# Side-chain swaps in a minibinder against a NERD domain protein

The target, a NERD domain-containing protein from Planctomycetota: MKEFAPNHYERAFENWLRDNHIQYVAVDEQKRATFASSKIKTFDFLLYPPNGQIIIAEVKGRKFKGNSFAKLTGLECWVTAEDIDGLTGWQQVFGPDHQAIFVFAYKTENVDVDFDGRDVYDFDGNRYVFFCVKLDDYRKFMKRRSPKWQTVTLPAEKFRRCAVQMQKLMF

The starting design, a 75-residue minibinder: GKSFLEVLLGMTPKERNALLEILRNFDLMGPPFHFRLGPEEFLERVEKNREKIAAFLKEKGVDPERVFAMLEQLA

The predicted pose of the binder on its target:
């Protein structure tokens, strides 16, 4: 059974950051910020990779139920409208030298998975693959997913075009 | 107390930019080169490095005592 109040996807990603010696600051998730009398969802991390980028990151955990990463199918990447609005607002506050991204942390469910030579992160008995999508690309290509739950997603071919593995972004 | 992000929104753009530079400067914030933006760890680091941080803020044309007072809202 998974123990939660801290998200195991976020814990996995944070340990990946530490193992790769990425300088970072974790944002306190207990509180939402009030902006213009509205509450805005916080993001998860400020990242300062060695390539000199400055990154605002929001981590989204997803189960991967497929057997292969070769074609990048079956990689759920939906987020809420609140996630989009929050990350957009913070990017504007932090300024143009900060790049906002979603980090999709995919936890594999199957024993035998073809990782297609991708970086795989073992954490706490599970295997994760981390992809990121720039907020600007996400906003450009997103489609409404559920008006009831206020979610958006990327069509699969747009996800394949936009998504980059975290190691390629950071280094 | 207020969240870090609420405190940040109460700052002028110059104050915010200077603080954001401080967060990534490990000479100012000290090791380890990762930390949480919470009232205990972050404020402890600010206090430990107060003189260096104040000098940096002054160099940026920012009043250090105003910034430190705003950061105390986290507590």

The site has two main parts. The target's strand from Tyr24 to Val27 pairs with a short binder strand, beside the target's helical Glu14 and Arg18. A hydrophobic patch, including target Phe35, Phe43, Trp90, Val93 and Phe94, receives leucines from the binder's helices.

All structures and outcomes here are model predictions, untested by experiment. Each round applies its swaps to the incumbent, the best design so far.

## Round 1: Arg36Ile and Pro39Asp

The binder's strand residue Arg36 forms a salt bridge with target Glu14 and lies against Ala26, while loop residue Pro39 grazes target Asp28. With these swaps, the binder is predicted to hold the target far more loosely. Its pose shifts: Ile36 meets target Asp28, Asp39 makes no lasting contact, and hydrogen bonds to target Lys31 and Gln23 disappear. Losing the salt bridge and placing an acid near Asp28 may both contribute.

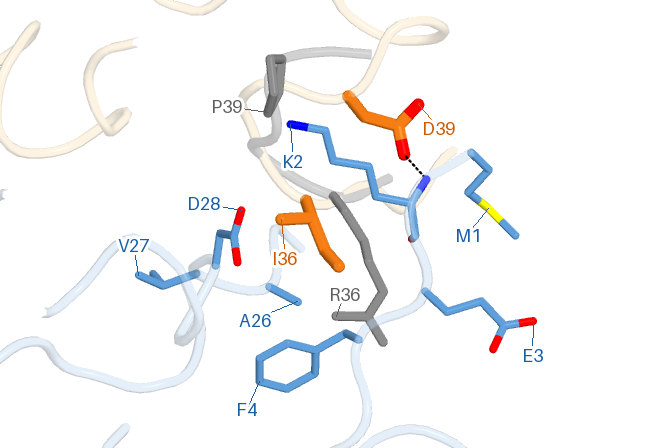
Arg36Ile and Pro39Asp near target Ala26, Val27 and Asp28, with old side chains gray, new ones orange and target residues blue. Dashes in these pictures mark polar contacts in a single prediction; some don't hold up in repeat predictions, and the text doesn't count them.

## Round 2: Arg16Met and Leu37Ala

Arg16, in the binder's second helix, only brushes target Val93. Leu37, on the strand, covers target Val25 and Val27 and shares a backbone hydrogen bond with Ala26. The predicted effect on binding is strongly negative, and no reliable pose emerges. Alanine probably leaves the valines uncovered, though Met16 may share the blame.

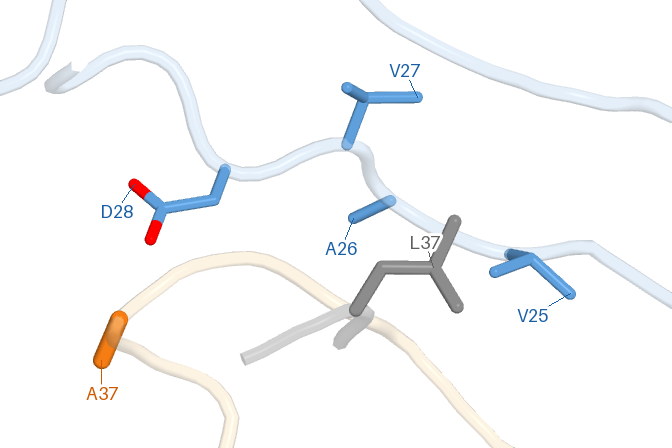
Leu37Ala, overlaid on the earlier pose, beside target Val25 and Val27.

## Round 3: Glu6Arg and Phe33Asn

Glu6, in the binder's first helix, touches target Ala33 and hydrogen-bonds to the backbone of Thr34. Loop residue Phe33 pairs its backbone with target Tyr24. After these swaps, the binder is expected to bind much more loosely, and its placement is uncertain. Arginine cannot accept a hydrogen bond as glutamate does, and asparagine gives up an aromatic surface. Either could matter.

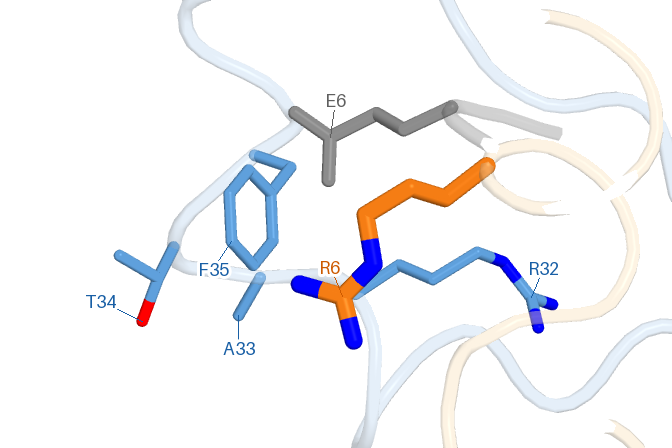
Glu6Arg near target Arg32, Ala33 and Thr34.

## Round 4: Arg24Leu and Leu37Lys

Arg24, in the binder's second helix, rests on target Tyr48 and Ile54 and makes a backbone-mediated hydrogen bond with Gln23. Leu37 covers the target's strand valines. Given these swaps, the model expects greatly diminished binding and offers no dependable pose. Leucine lacks arginine's reach, while lysine would bring charge onto a nonpolar surface.

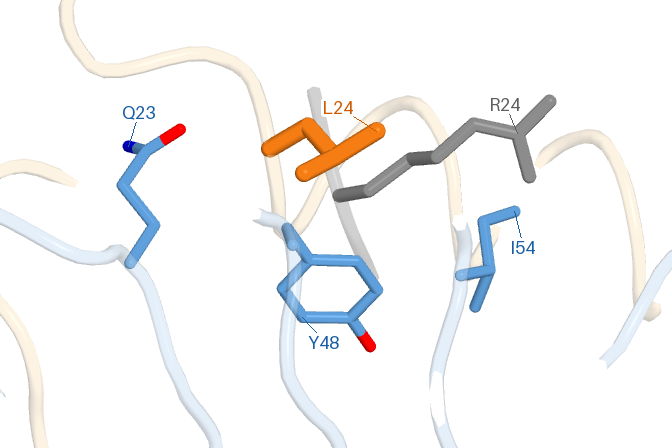
Arg24Leu beside target Gln23, Tyr48 and Ile54.

## Round 5: Arg24Lys and Arg36Asp

Both binder arginines change, Arg24 against target Tyr48 and Ile54, and Arg36 opposite target Glu14. According to the prediction, the binder becomes far worse at holding the target, with no settled position. Lysine is a conservative substitute, so suspicion falls on Asp36, which would face Glu14 with a like charge.

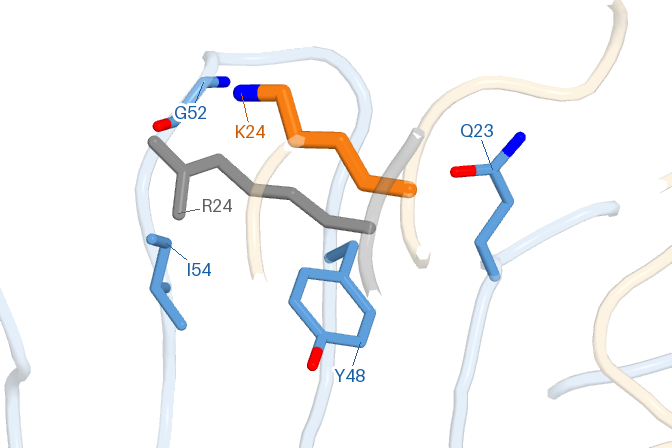
Arg24Lys near target Gln23, Tyr48 and Ile54.

## Round 6: Glu6Gln and Leu8His

In the binder's first helix, Glu6 bonds to the backbone of target Thr34 and Leu8 leans on target Phe94. This variant is predicted to bind much more loosely. Gln6 merely skims target Ala33 and Phe35, without the hydrogen bond. His8 reaches target Trp90 as well as Phe94, but binder Leu9 loses Trp90. A polar ring may be a poor substitute for leucine on this patch.

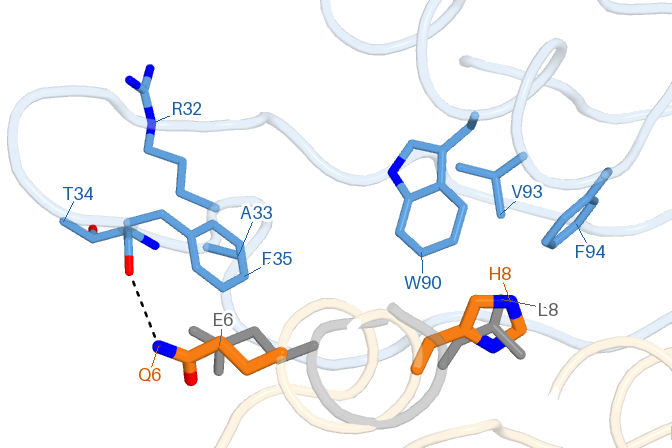
Glu6Gln and Leu8His near target Ala33, Thr34, Trp90 and Phe94.

## Round 7: Thr12Glu and His34Met

The binder's loop residue Thr12 has no stable target contact, whereas strand residue His34 sits against target Arg18 and Tyr24. The computed effect is sharply negative, leaving the complex poorly defined. Histidine's flat ring may suit those neighbors better than flexible methionine, although an indirect effect of Glu12 remains possible.

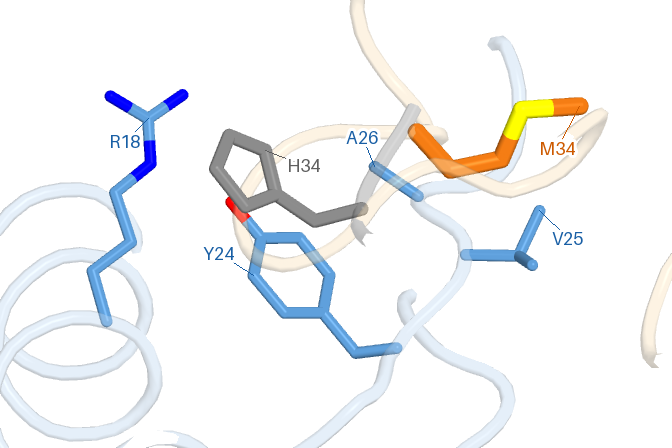
His34Met, overlaid on the earlier pose, beside target Arg18 and Tyr24.

## Round 8: Leu9Phe and Arg36Glu

Leu9, in the binder's first helix, nestles among target Phe35, Trp90 and Val93, and Arg36 pairs with target Glu14. After these swaps, predicted binding is much weaker, and no trustworthy pose is found. Glu36 would turn attraction into repulsion, and phenylalanine may fit the leucine's niche badly.

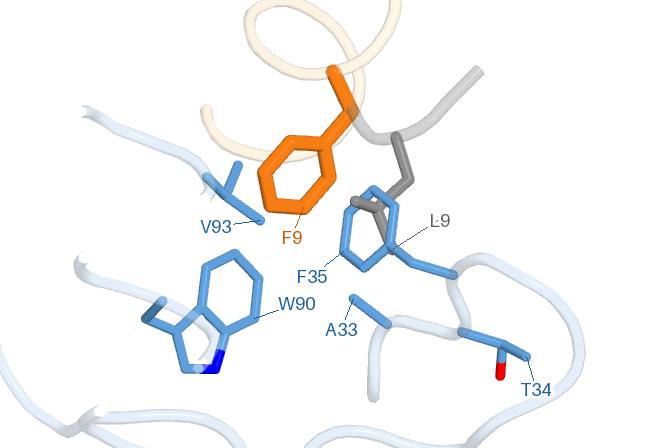
Leu9Phe among target Phe35, Trp90 and Val93.

## Round 9: Leu9Tyr and Arg24Val

Binder Leu9 occupies that same hydrophobic niche, while Arg24 extends across target Tyr48 and Ile54. Here the model expects severely diminished binding and cannot place the binder with confidence. Tyrosine brings bulk and a hydroxyl into nonpolar surroundings, and valine is probably too short to replace arginine.

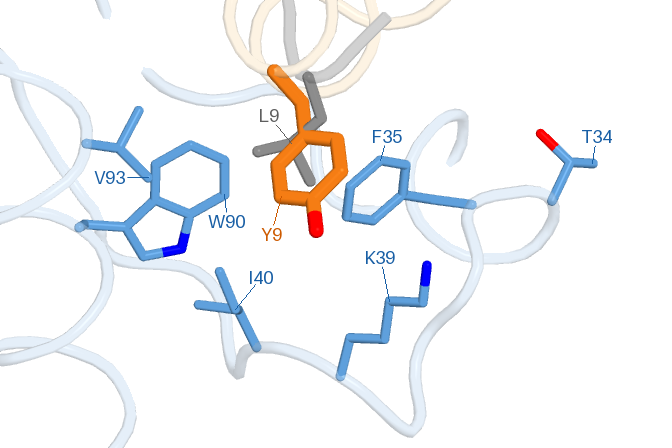
Leu9Tyr near target Phe35, Trp90 and Val93.

## Round 10: Glu6Leu and Arg36Met

The binder's Glu6 and Arg36 make polar links to target Thr34 and Glu14, respectively. The prediction is that these swaps leave it far worse at holding the target. No clear binding mode survives, plausibly because neither hydrophobic replacement can reproduce those links.

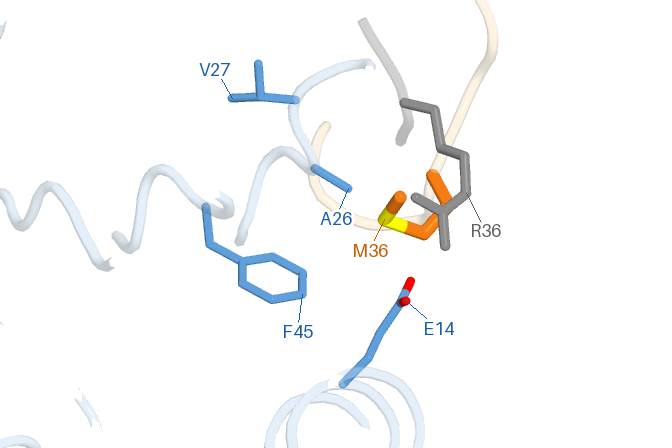
Arg36Met, overlaid on the earlier pose, near target Glu14 and Ala26.

## Round 11: Leu9Ile and Phe33His

Binder Leu9 contacts target Phe35, Trp90 and Val93, and Phe33 adjoins target Tyr24. With these swaps, the modelled binding is much looser and the pose unresolved. Isoleucine branches closer to the backbone than leucine and may fit differently, while histidine is smaller and more polar than phenylalanine.

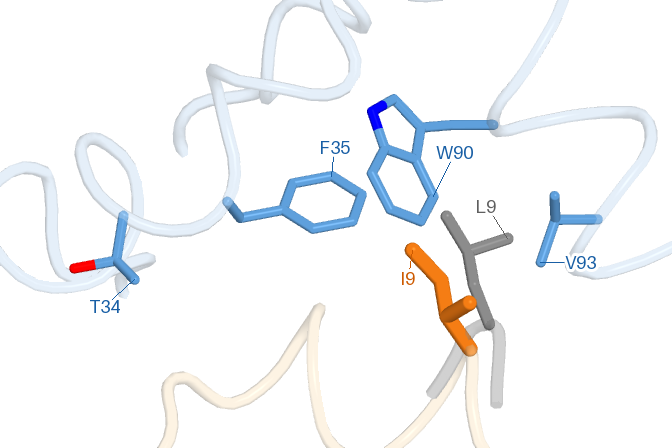
Leu9Ile beside target Phe35, Trp90 and Val93.

## Round 12: Arg24Lys and Leu74Ile

Binder Arg24 engages target Gln23, Tyr48 and Ile54, while Leu74, in the last helix, has no regular target partner. The predicted effect is positive, and this variant becomes the incumbent, carrying both swaps forward. Lys24 keeps the arginine's contacts, Ile74 lightly touches target Lys31, and binder Phe33 now rests against target Gln23. These small changes do not clearly explain the gain or show which swap causes it. Lysine's acceptability here does strengthen the case against Asp36 in round 5.

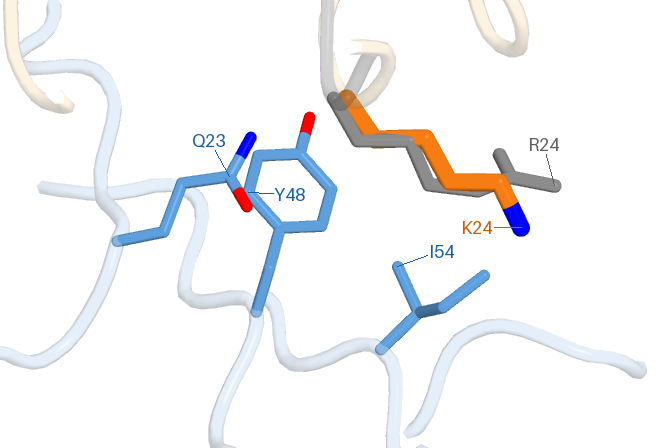
Arg24Lys with target Gln23, Tyr48 and Ile54.

## Round 13: Leu5Phe and Phe33Trp

Leu5, in the binder's first helix, meets target Thr42, Phe43, Trp90 and Phe94. Phe33 touches target Gln23 and pairs with the Tyr24 backbone. After these swaps, the binder is predicted to bind more tightly, and both pass into the new incumbent.

Phe5 retains the leucine's partners and adds target Val27. Trp33 keeps the backbone pairing and spreads across target Arg18, His21, Ile22, Gln23 and Tyr24. Both larger side chains appear to cover surface that was previously underused, though their contributions cannot be separated.

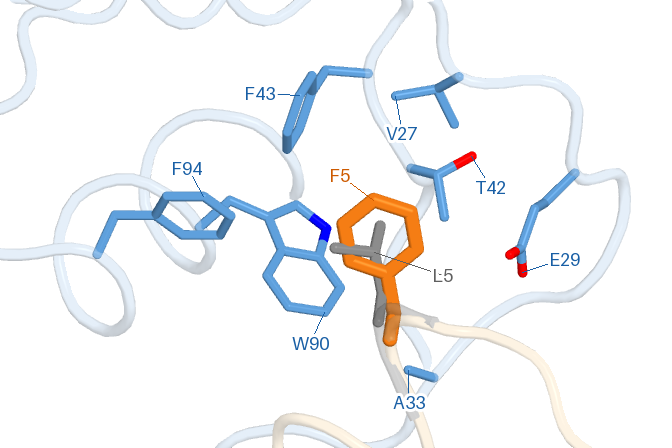
Leu5Phe among target Val27, Thr42, Phe43, Trp90 and Phe94.

## Round 14: Trp33Phe and Arg36Asp

Binder Trp33 spans target Arg18 and His21 through Tyr24. Arg36 bridges to target Glu14, despite lying near the like-charged Arg18. Given these swaps, the model expects greatly diminished binding, without a credible pose. Phenylalanine presumably surrenders some coverage, but earlier incumbents tolerated it, so Asp36 is the likelier cause of so large a loss.

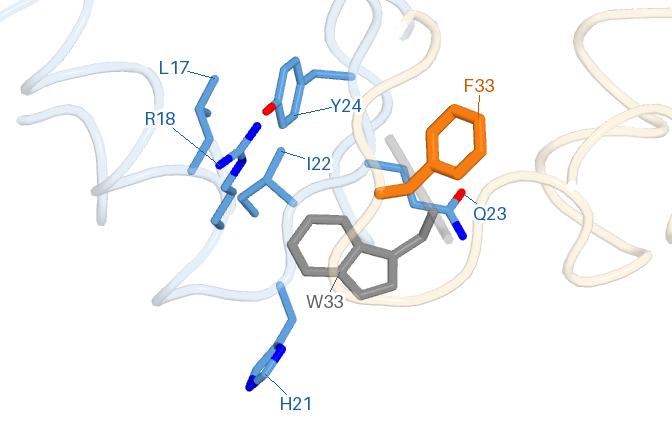
Trp33Phe near target Arg18, His21, Ile22, Gln23 and Tyr24.

## Round 15: Phe5Tyr and Glu6Met

Binder Phe5 sits in the hydrophobic patch, while Glu6 now only skirts target Arg32. According to the prediction, these swaps make the binder much worse at holding the target, and its position becomes doubtful. Burying tyrosine's hydroxyl may be costly. Glu6 could also matter in ways its slight contact does not reveal.

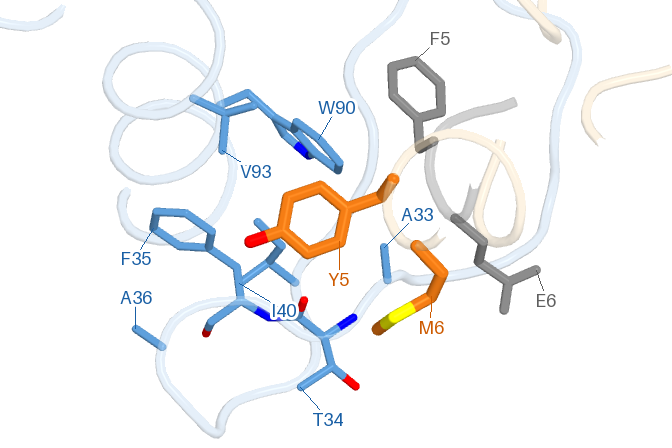
Phe5Tyr and Glu6Met, overlaid on the earlier pose, near target Ala33, Phe35 and Trp90.

## Round 16: Ser3Leu and Leu9Met

Ser3, in the binder's opening loop, abuts target Lys31, and Leu9 lies among target Phe35, Trp90 and Val93. This variant is expected to bind far more loosely and has no convincing pose. Like the other replacements for Leu9, methionine is largely nonpolar, which hints that shape matters there. Leu3 might also disturb the start of the helix.

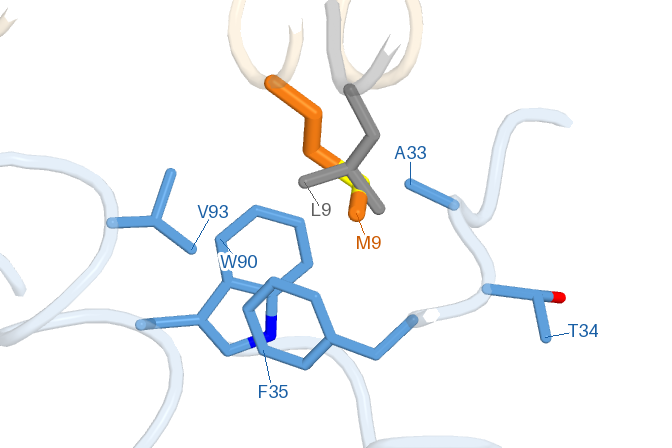
Leu9Met near target Phe35, Trp90 and Val93.

## Round 17: His34Met and Arg36Lys

On the binder's strand, His34 contacts target Arg18 and Tyr24, and Arg36 reaches target Glu14. The modelled effect is strongly negative, with no well-defined complex. Lysine preserves the charge, so either arginine's geometry matters or Met34, also present in round 7, is responsible.

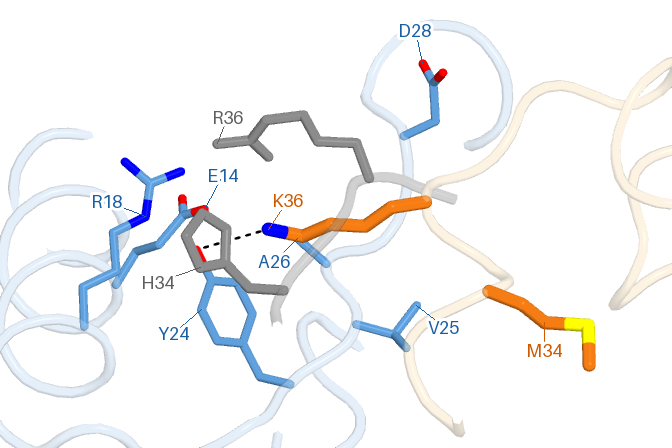
His34Met and Arg36Lys near target Glu14, Arg18, Tyr24 and Ala26.

## Round 18: Phe5Gln and Leu23Ile

Binder Phe5 contacts target Val27, Thr42, Phe43, Trp90 and Phe94. Leu23, in the second helix, glances off target Gln23, Val25, Leu46 and Tyr48. After these swaps, the binder is expected to bind much more loosely. Ile23 keeps those faint contacts, but Gln5 retains only Trp90, and binder Trp33 loses target Arg18, Ile22 and Tyr24. A polar side chain in the hydrophobic patch is the more plausible cause.

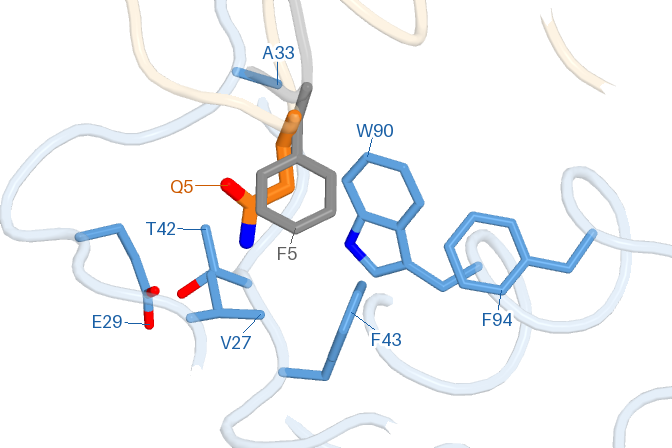
Phe5Gln among target Val27, Phe43, Trp90 and Phe94.

## The resulting design

The best design is the incumbent from round 13, carrying Leu5Phe, Arg24Lys, Phe33Trp and Leu74Ile. It has a confidently modelled interface and is predicted to bind better than the starting design.

Its sequence: GKSFFEVLLGMTPKERNALLEILKNFDLMGPPWHFRLGPEEFLERVEKNREKIAAFLKEKGVDPERVFAMLEQIA

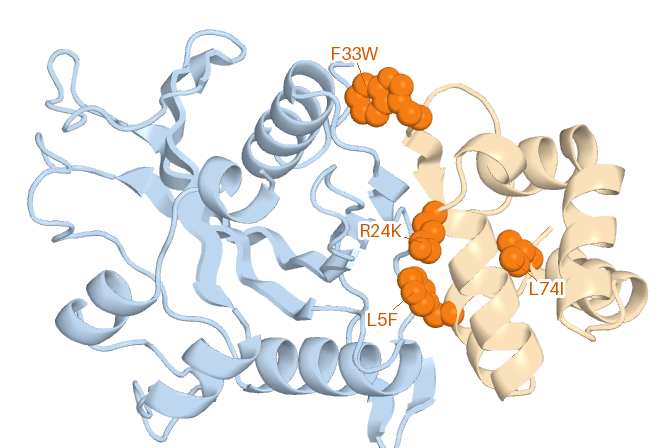
The whole final complex, with the target pale blue, the binder pale orange and side chains that differ from the start as orange spheres.

## What this target wants from a binder

Because swaps came in pairs, preferences at single positions are inferences. On the target's hydrophobic patch, the predictions favor phenylalanine at binder position 5, supported by leucines at 8, 9 and 20. Variants with polar groups at 5 or 8 fare poorly, as does every variant replacing Leu9.

Along the target's strand, they favor backbone pairing through binder positions 33, 35 and 37, with a large aromatic at 33, preferably tryptophan. They also favor histidine at 34 against target Arg18 and Tyr24, arginine at 36 facing target Glu14, and leucine at 37 over target Val25. Binder position 24 suits a long, basic side chain, lysine or arginine, across target Tyr48 and Ile54.

The predictions argue against acids at 36, small or charged residues at 37, and shorter hydrophobic residues at 24. They also favor retaining Glu6, although the final contacts do not explain why.